The target is a SWIM-type domain-containing protein from Oomycota, and the sequence used here may be a single domain of it. The binder is a nanobody.

Target sequence: MTDALGASVLRHVLQDVKAHGGAFTETHGHLLATLSEADLQLLQSASELVERRTVTKVTAVPSGRVFFRINSLNQFHQHQHSDSFDTSMESSSGPSYYNCFDHYCSCVTFHQTTVMDPSAMCKHMVALLLADASGKCVAMTIQDVDLPKMLGPAAPDQTY

Starting nanobody: QVQLQESGGGLVQAGGSLRLSCKASGITFRGSIMTWYRQAPGKERELVALILSEGLAFTVDSVKGRFTISRDNVQNTVYLEMNNLKPEDTAVYYCNAFDSRTSRRYWGQGTQVTVSS

Structure prediction before any mutation:
């Protein structure tokens, strides 16, 4: 999560990167250098989500309404070998994806943080801004009539 | 023990090329933001280029089109490819890492780049 100053800097930089065709400028580099260690850590976590192509920009037609869907990272995705050795790494137990907007995320972290600081951003919100600004979103188009279904709860979580 | 070791500097004629490397150890490299800085004699250290773990990068305007930053997350190394070098590029080049695991910044010792006219 960000504080109010870090949120303002990240939003400004990422909005301006979008205006410059998805490339950082020298000014952006200097602004990023002013971020707190916590905000830099958050930016790095968001960068990983973008690298893994988890951010989908969903556009509904004909309204043109947009939301973002971010798939959860499955860092311990099970293959043939997962049952045969000690897995001390984290197992996923959350939803398989999150629905996000510029000002909202369906994740638990966003809900818990914005009660205390309405300007804060979670890693998913930073990731959508970063992916949108750099042109690295997966694109999806749906019909407006499907919006309520798409914005509902995530697909059934396979965790028990 | 965190170590950043720059290499690849040296003396080169104007118009020439060099490739700097910075090998990192003791940090979570994939979780790091990597940056190159330079410091010319009598001047302050200045930002040259930055790269995020997913590869999104920038270079400052004075070197745009001539310098390229890249990283190898398997070999824990960041590179600065420098082409069409100018005497104004003469400086000590420093590697910097922000390690998200420790929330700390680390500096290398620097490598000298000298561009003769």
């Amino acid at each position: 999560m960000t504080d109010a100053l870090g949120a303002s800097v990240l939003r400004h930089v990422l909005q301006d990167v979008k205006a410059h065709g998805g490339a950082f400028t020298e000014t952006h580099g200097h602004l990023l250098a002013t971020l707190s260690e916590a905000d830099l850590q958050l930016l790095q976590s968001a960068s990983e989500l973008v690298e893994r192509r988890t951010v989908t920009k969903v556009t509904a037609v004909p309204s043109g309404r947009v939301f973002f869907r971010i798939n959860s990272l499955n860092q311990f995705h099970q293959h043939q070998h997962s049952d045969s050795f000690d897995t001390s790494m984290e197992s996923s137990s959350g939803p398989s994806y999150y629905n996000c907007f510029d000002h909202y995320c369906s994740c638990v972290t966003f809900h818990q943080t914005t009660v205390m600081d309405p300007s804060a951003m979670c890693k998913h919100m930073v990731a959508l801004l970063l992916a949108d600004a750099s042109g690295k979103c997966v694109a999806m188009t749906i019909q407006d009539v499907d919006l309520p279904k798409m914005l509902g709860p995530a697909a059934p979580d396979q965790t028990y | 023990q965190v170590q950043l070791q720059e290499s690849g500097g040296g003396l080169v004629q104007a118009g020439g090329s060099l490739r700097l490397s910075c090998k990192a150890s003791g940090i979570t490299f994939r979780g790091s933001i990597m940056t190159w800085y330079r410091q010319a004699p009598g001047k302050e250290r200045e930002l040259v280029a930055l790269i995020l773990s997913e590869g999104l990068a920038f270079t400052v305007d004075s070197v745009k089109g001539r310098f390229t930053i890249s990283r190898d997350n398997v070999q824990n190394t960041v590179y600065l490819e420098m082409n069409n070098l100018k005497p104004e590029d003469t400086a000590v080049y420093y590697c910097n890492a922000f390690d998200s695991r420790t929330s700390r910044r680390y500096w290398g010792q620097g490598t000298q780049v000298t561009v003769s006219s």

The site is mostly helical. It combines nonpolar target residues, including Leu40, Leu43, Leu130 and the loop residue Phe24, with a polar stretch comprising Glu37, Gln41, Gln44, Ser47, Glu48 and Glu51. Numbering runs sequentially along each chain and follows no antibody scheme. All structures and outcomes here are computed, not measured. Each trial mutates the best design so far, called the incumbent, and is compared with it.

Trial 1 makes S103N in CDR3, and the calculation favors it. Binder Ser103 rests against target Glu37, whereas asparagine only grazes Glu37 and Gln41. Elsewhere, binder Ile33 gains contact with target Leu43. The benefit may be indirect, since the contacts at the mutated position do not explain it. The variant becomes the incumbent.

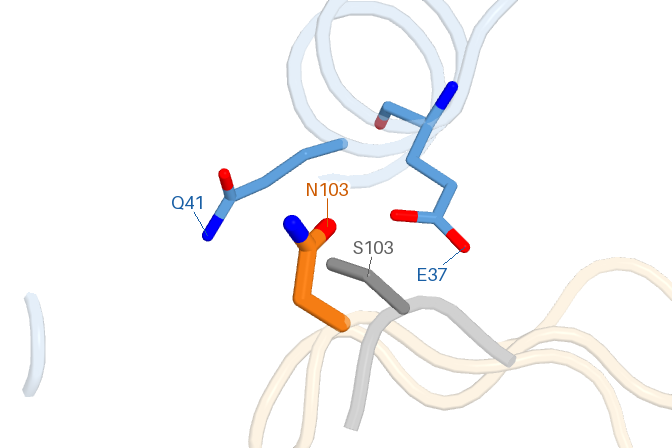
S103N beside target Glu37 and Gln41, with the old side chain in gray, the new one in orange and target residues in blue. Dashes in these pictures mark polar contacts in a single prediction; the description keeps to bonds found in a majority of the models.

Trial 2, F98H in CDR3, is disfavored. The binder's phenylalanine lies against target Glu37, Leu40, Gln41 and Gln44. Histidine still packs against Leu40 and Gln44 and forms hydrogen bonds to Glu37 and Gln44, but it loses Gln41. Binder Ser53 also gains a hydrogen bond to target Ser47. Added hydrogen bonds need not improve a design, because polar groups must give up water to form them, and the larger nonpolar ring probably covers this patch better. Phe98 stays.

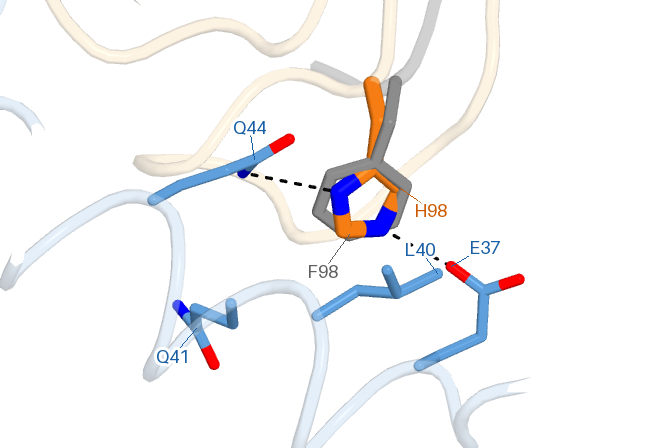
F98H with target Glu37, Leu40, Gln41 and Gln44.

Trial 3 changes CDR1 and CDR2 together with G31Y/G55D, and the pair is favored. Both before and after, binder position 31 merely brushes target Gln44, and position 55 does the same with target Lys136. The pose shifts, however, bringing binder Ile33 onto target Leu40 and framework Leu47 onto target Phe24. Binder Arg30 loses its salt bridge to target Glu51 but escapes the like charge of target Arg52. Binder Glu54 loses a backbone hydrogen bond to target Ser47, and binder Glu46 approaches target Glu26. The new nonpolar packing may outweigh the costs, though neither mutation can be credited alone. Both are carried forward.

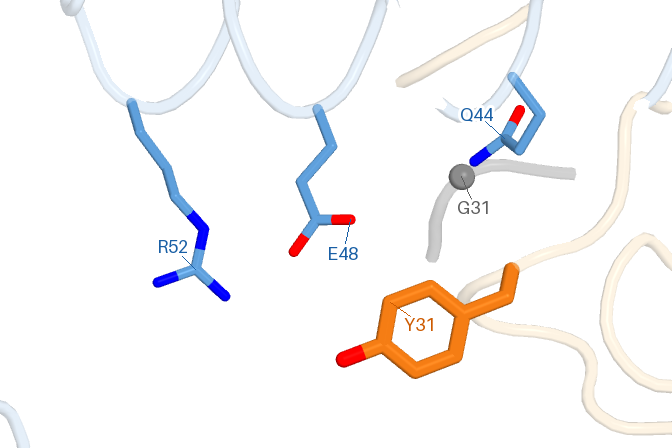
G31Y with target Gln44, Glu48 and Arg52.

In trial 4, S32T/F98I, in CDR1 and CDR3, is disfavored by the calculation. Threonine, like serine, hardly reaches target Gln44. Isoleucine keeps target Gln41 and makes a backbone hydrogen bond to Gln44, but gives up the ring's contacts with Glu37 and Leu40. The nanobody moves, settling its Tyr31 against target Glu48, Glu51 and Arg52 while losing the nonpolar contacts just gained by Ile33 and Leu47. A branched side chain may be a poor substitute for the flat ring, although the mutations are not separated. Neither is kept.

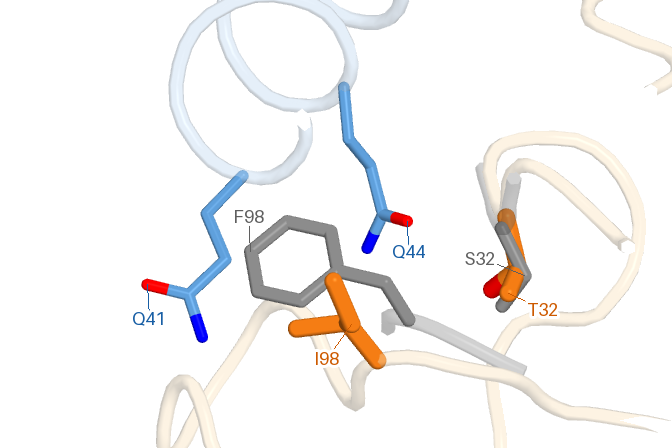
F98I and S32T with target Gln41 and Gln44, the old binder superimposed on the new pose.

Trial 5 combines CDR2 and CDR3 mutations as T59S/S100E and is strongly disfavored. In the incumbent, Thr59 lightly touches target Phe24, while Ser100 makes a backbone hydrogen bond to target Gln41 and sits against Gln44. The variant cannot be placed reliably on the target, so its contacts are unknown. A long, charged glutamate may fit badly where serine sat along this acidic helix, but the loss of threonine's methyl group could also matter. The incumbent stands.

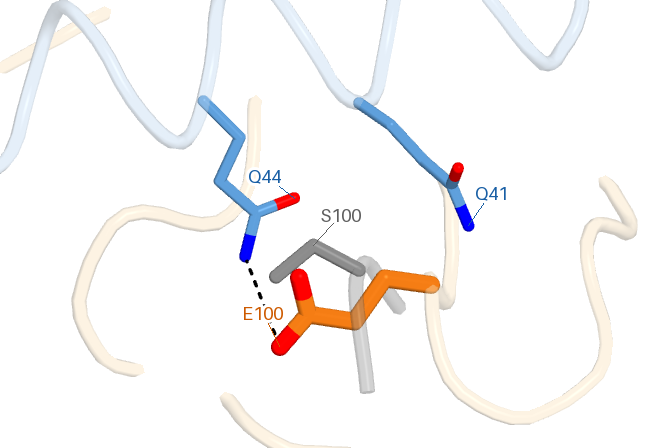
S100E with target Gln41 and Gln44.

Trial 6 makes N103D in CDR3, which the calculation disfavors by a wide margin. Binder Asn103 lies at the fringe of target Glu37 and Gln41, and with aspartate no dependable pose emerges. The two side chains have nearly the same shape, so the likely cause is the new negative charge near Glu37. Charges act over a distance, which lets even a peripheral residue matter. The mutation is discarded.

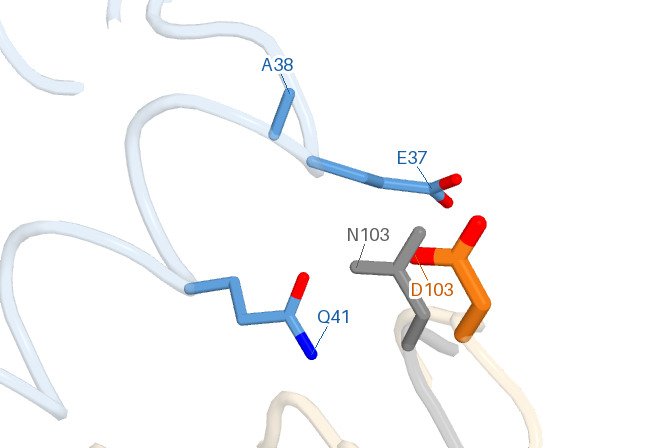
N103D with target Glu37, Ala38 and Gln41, the variant superimposed on the earlier design's pose.

Trial 7, L56V/F98V in CDR2 and CDR3, is heavily disfavored. Binder Leu56 reaches target Ser47, Val50, Leu130 and Lys136, and binder Phe98 covers target Glu37, Leu40 and Gln41. The double mutant has no trustworthy placement. Valine is smaller than either original residue, so it plausibly thins the packing at two patches at once. Neither valine is retained.

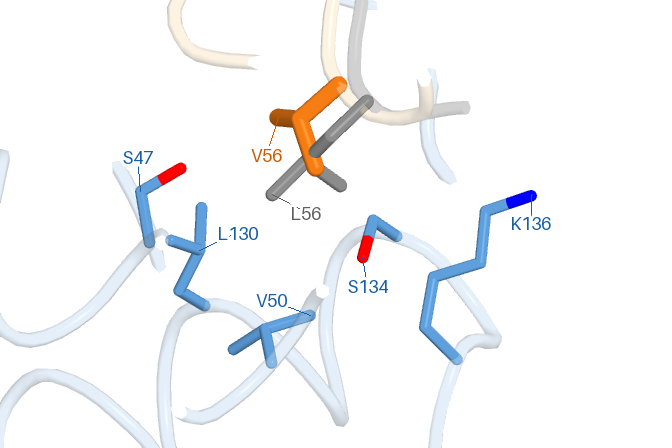
L56V with target Ser47, Val50, Leu130, Ser134 and Lys136.

Trial 8 introduces L50R/N103Q, also in CDR2 and CDR3, and the calculation strongly disfavors it. In the incumbent, Leu50 leans on target Phe24, while Asn103 only skims target Glu37 and Gln41. The new pose is too uncertain to interpret. Burying a long, charged arginine at a nonpolar contact is a reasonable suspect, although the glutamine may contribute. The incumbent is unchanged.

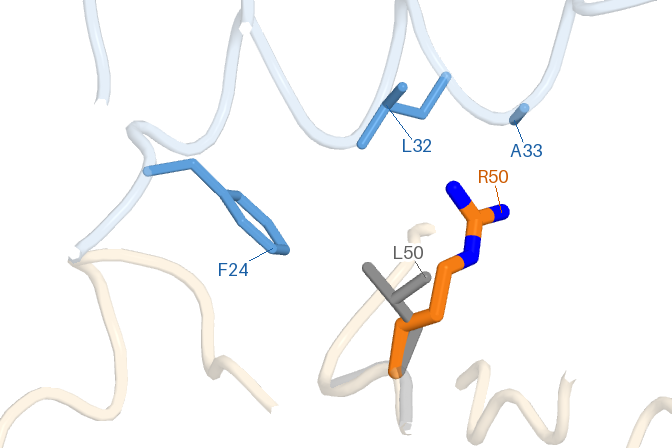
L50R with target Phe24, Leu32 and Ala33, the variant overlaid on the earlier design's pose.

In trial 9, L52Y/N103S is strongly disfavored. Binder Leu52, in CDR2, nestles among target Leu43, Ser47 and Leu130, while Asn103 is marginal to the interface. No reliable complex is predicted for the variant. Tyrosine may be too bulky for the space that leucine fills, but this result alone cannot assign the loss to either mutation. Both are dropped.

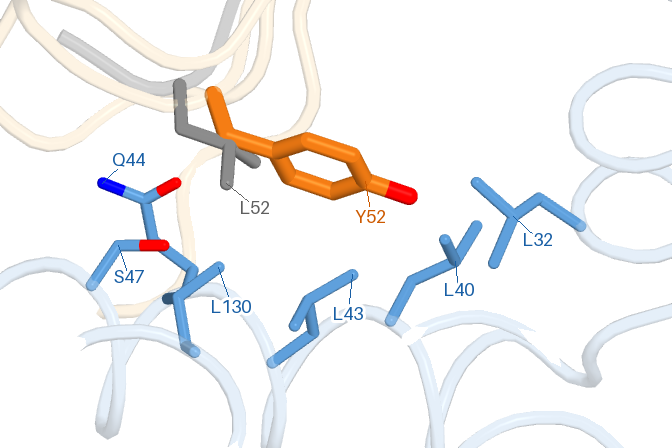
L52Y with target Leu32, Leu40, Leu43, Gln44, Ser47 and Leu130.

In trial 10, L56I/N103S is favored. Isoleucine preserves the binder's packing against target Ser47, Val50 and Leu130, though not Lys136. The restored Ser103 now forms a hydrogen bond to target Gln41, and binder Phe58 gains contact with target Ser134. Serine lost to asparagine in trial 1, but there it lacked this bond, so its value may depend on the pose and the surrounding sequence. Its presence in a favored design also points to tyrosine as the likelier problem in trial 9. Both mutations enter the incumbent, with their separate contributions unknown.

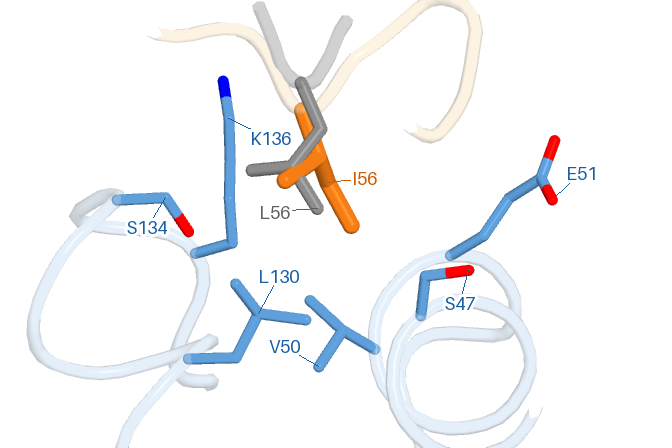
L56I with target Ser47, Val50, Glu51, Leu130, Ser134 and Lys136.

Trial 11 places L50I/F58Y in CDR2 and is disfavored by a large margin. Binder position 50 contacts target Phe24 with either side chain. Tyr58 retains the phenylalanine's contacts with target Val17, Gly22, Phe24 and Leu130 but loses Ser134, and binder Asp61 no longer packs against Phe24. These small differences do not readily explain so large a drop. A hydroxyl in a mostly nonpolar pocket could be costly, as could the altered branching at position 50. Neither mutation is adopted.

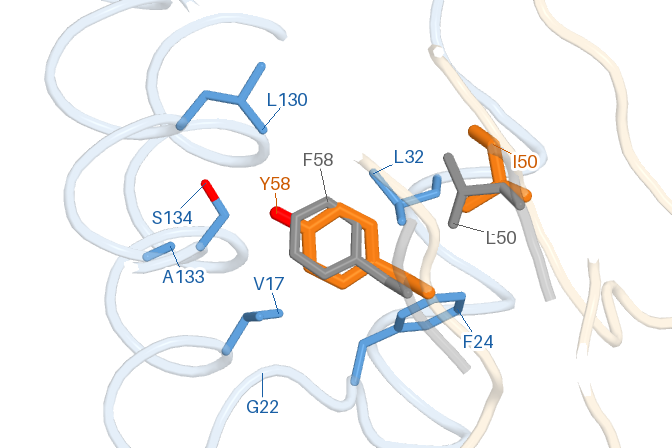
F58Y and L50I with target Val17, Gly22, Phe24, Leu32, Leu130, Ala133 and Ser134.

Trial 12 makes F98M in CDR3, and the calculation heavily disfavors it. Methionine lies against target Gln41 and Gln44, with a backbone hydrogen bond to the latter, but leaves Glu37 and Leu40. The pose shifts. Binder Asp55 gains a salt bridge to target Lys136, while binder Leu47 parts from target Phe24 and binder Leu52 from target Ser47. As a single mutation, this suggests that hydrophobic character is not enough at position 98 and that the ring's shape matters. Phe98 remains.

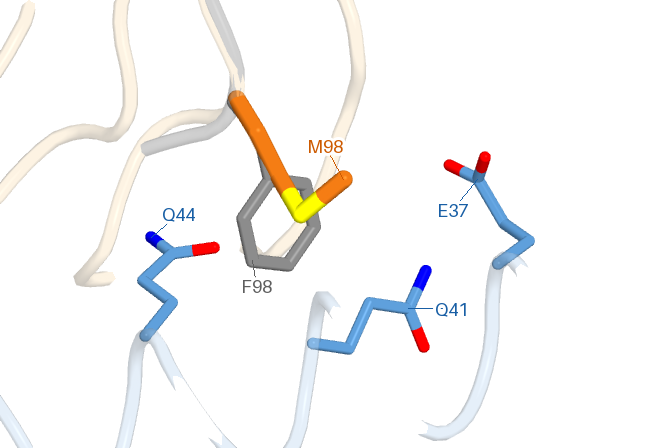
F98M with target Glu37, Gln41 and Gln44, the old binder overlaid on the new pose.

Trial 13, Y31R/E54G in CDR1 and CDR2, is favored by the calculation. Binder Tyr31 only grazes target Gln44 and Glu48, whereas arginine forms a salt bridge with Glu48. Binder Glu54 has no consistent partner, and the glycine replacing it just reaches target Glu51 and Lys136. Nearby, binder Ser53 gains a hydrogen bond to target Gln44 and packing against Ser47, and binder Ile56 meets target Lys136. Adding a positive charge and removing a negative one probably both suit this acidic stretch, though their shares cannot be told apart. The pair is carried forward.

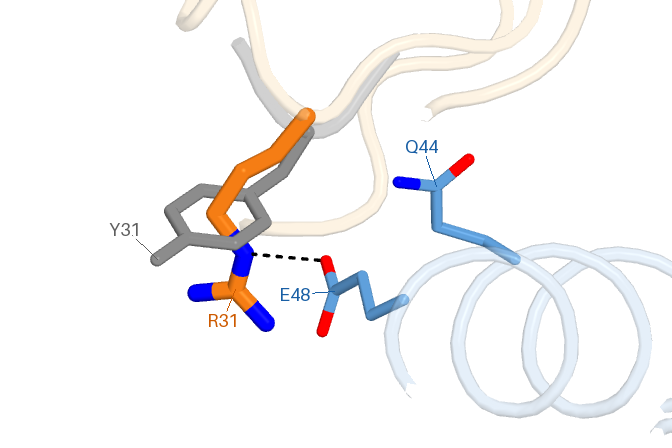
Y31R with target Gln44 and Glu48.

Trial 14 makes G54Y/F98Y, in CDR2 and CDR3, and is strongly disfavored. Tyr54 finds no lasting contact, where glycine had slight ones with target Glu51 and Lys136. Tyr98 keeps target Glu37 and Leu40 but loses Gln41. Packing also disappears between binder Ile33 and target Leu43, binder Ser53 and target Ser47, and binder Ile56 and target Lys136. Extra bulk at either position may disturb the fit across the interface. The incumbent holds.

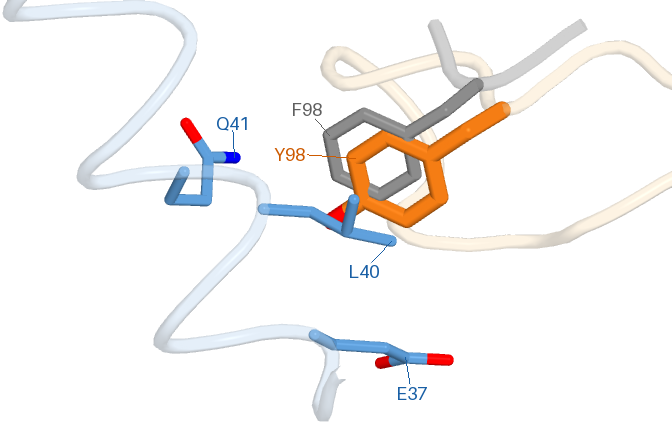
F98Y with target Glu37, Leu40 and Gln41.

Trial 15 changes adjacent CDR2 residues with L52Y/S53R, a combination the calculation strongly disfavors. In the incumbent, Leu52 sits against target Leu43, Ser47 and Leu130, while Ser53 hydrogen-bonds to target Gln44 and contacts Ser47 and Glu48. The variant yields no credible pose. Both replacements are larger, so crowding is a plausible cause. Tyr52 appears in two strongly disfavored variants, though never alone. Neither mutation is kept.

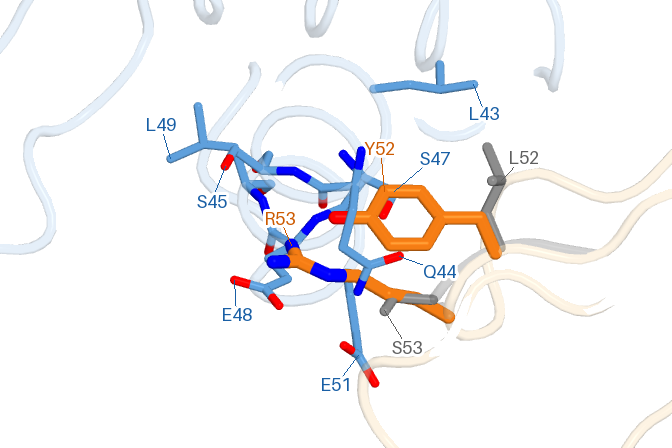
L52Y and S53R with target Leu43, Gln44, Ser45, Ser47, Glu48, Leu49 and Glu51, the variant superimposed on the earlier design's pose.

The best design overall is the incumbent from trial 13, which the calculation strongly favors over the start. Its net mutations are G31R/E54G/G55D/L56I, since position 103 has returned to serine.

Final nanobody: QVQLQESGGGLVQAGGSLRLSCKASGITFRRSIMTWYRQAPGKERELVALILSGDIAFTVDSVKGRFTISRDNVQNTVYLEMNNLKPEDTAVYYCNAFDSRTSRRYWGQGTQVTVSS

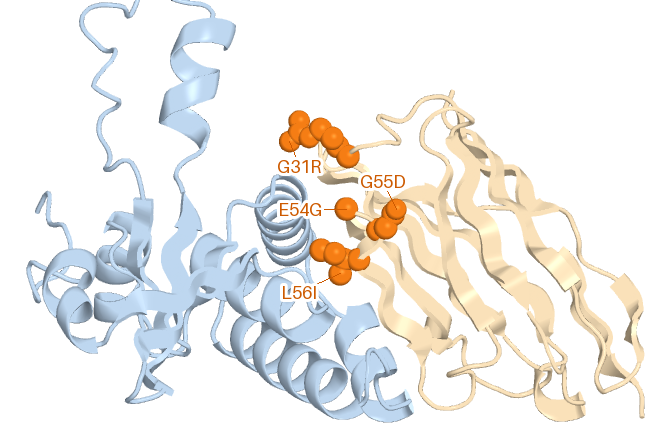
The final complex, with the target in pale blue, the binder in pale orange and the side chains that differ from the start as orange spheres.

Against this target, the predictions favor a closely fitted nonpolar center. Binder Phe58 lies among target Leu14, Val17, Phe24 and Leu130, and binder Phe98 covers target Glu37, Leu40 and Gln41. Every variant replacing Phe98 is disfavored, although only histidine and methionine are tested alone. Aliphatic side chains complete the packing: binder Ile33, Leu52 and Ile56 across target Leu40, Leu43, Val50 and Leu130, and binder Leu47 and Val60 on target Phe24. Binder Thr59 and Asp61 add backbone hydrogen bonds to the loop carrying Phe24.

Around that center, the predictions favor small polar residues, with binder Ser53, Ser100 and Ser103 facing target Gln41 and Gln44. They also favor a positive side chain at binder position 31, opposite target Glu48, together with glycine at 54. The clearest things to avoid are replacing the binder's Phe98 and placing a negative charge at 103. Paired mutations give less certain warnings against charge at binder positions 50 and 100, added bulk at 52 to 54, a shorter side chain at 56 and a hydroxyl on the ring at 58.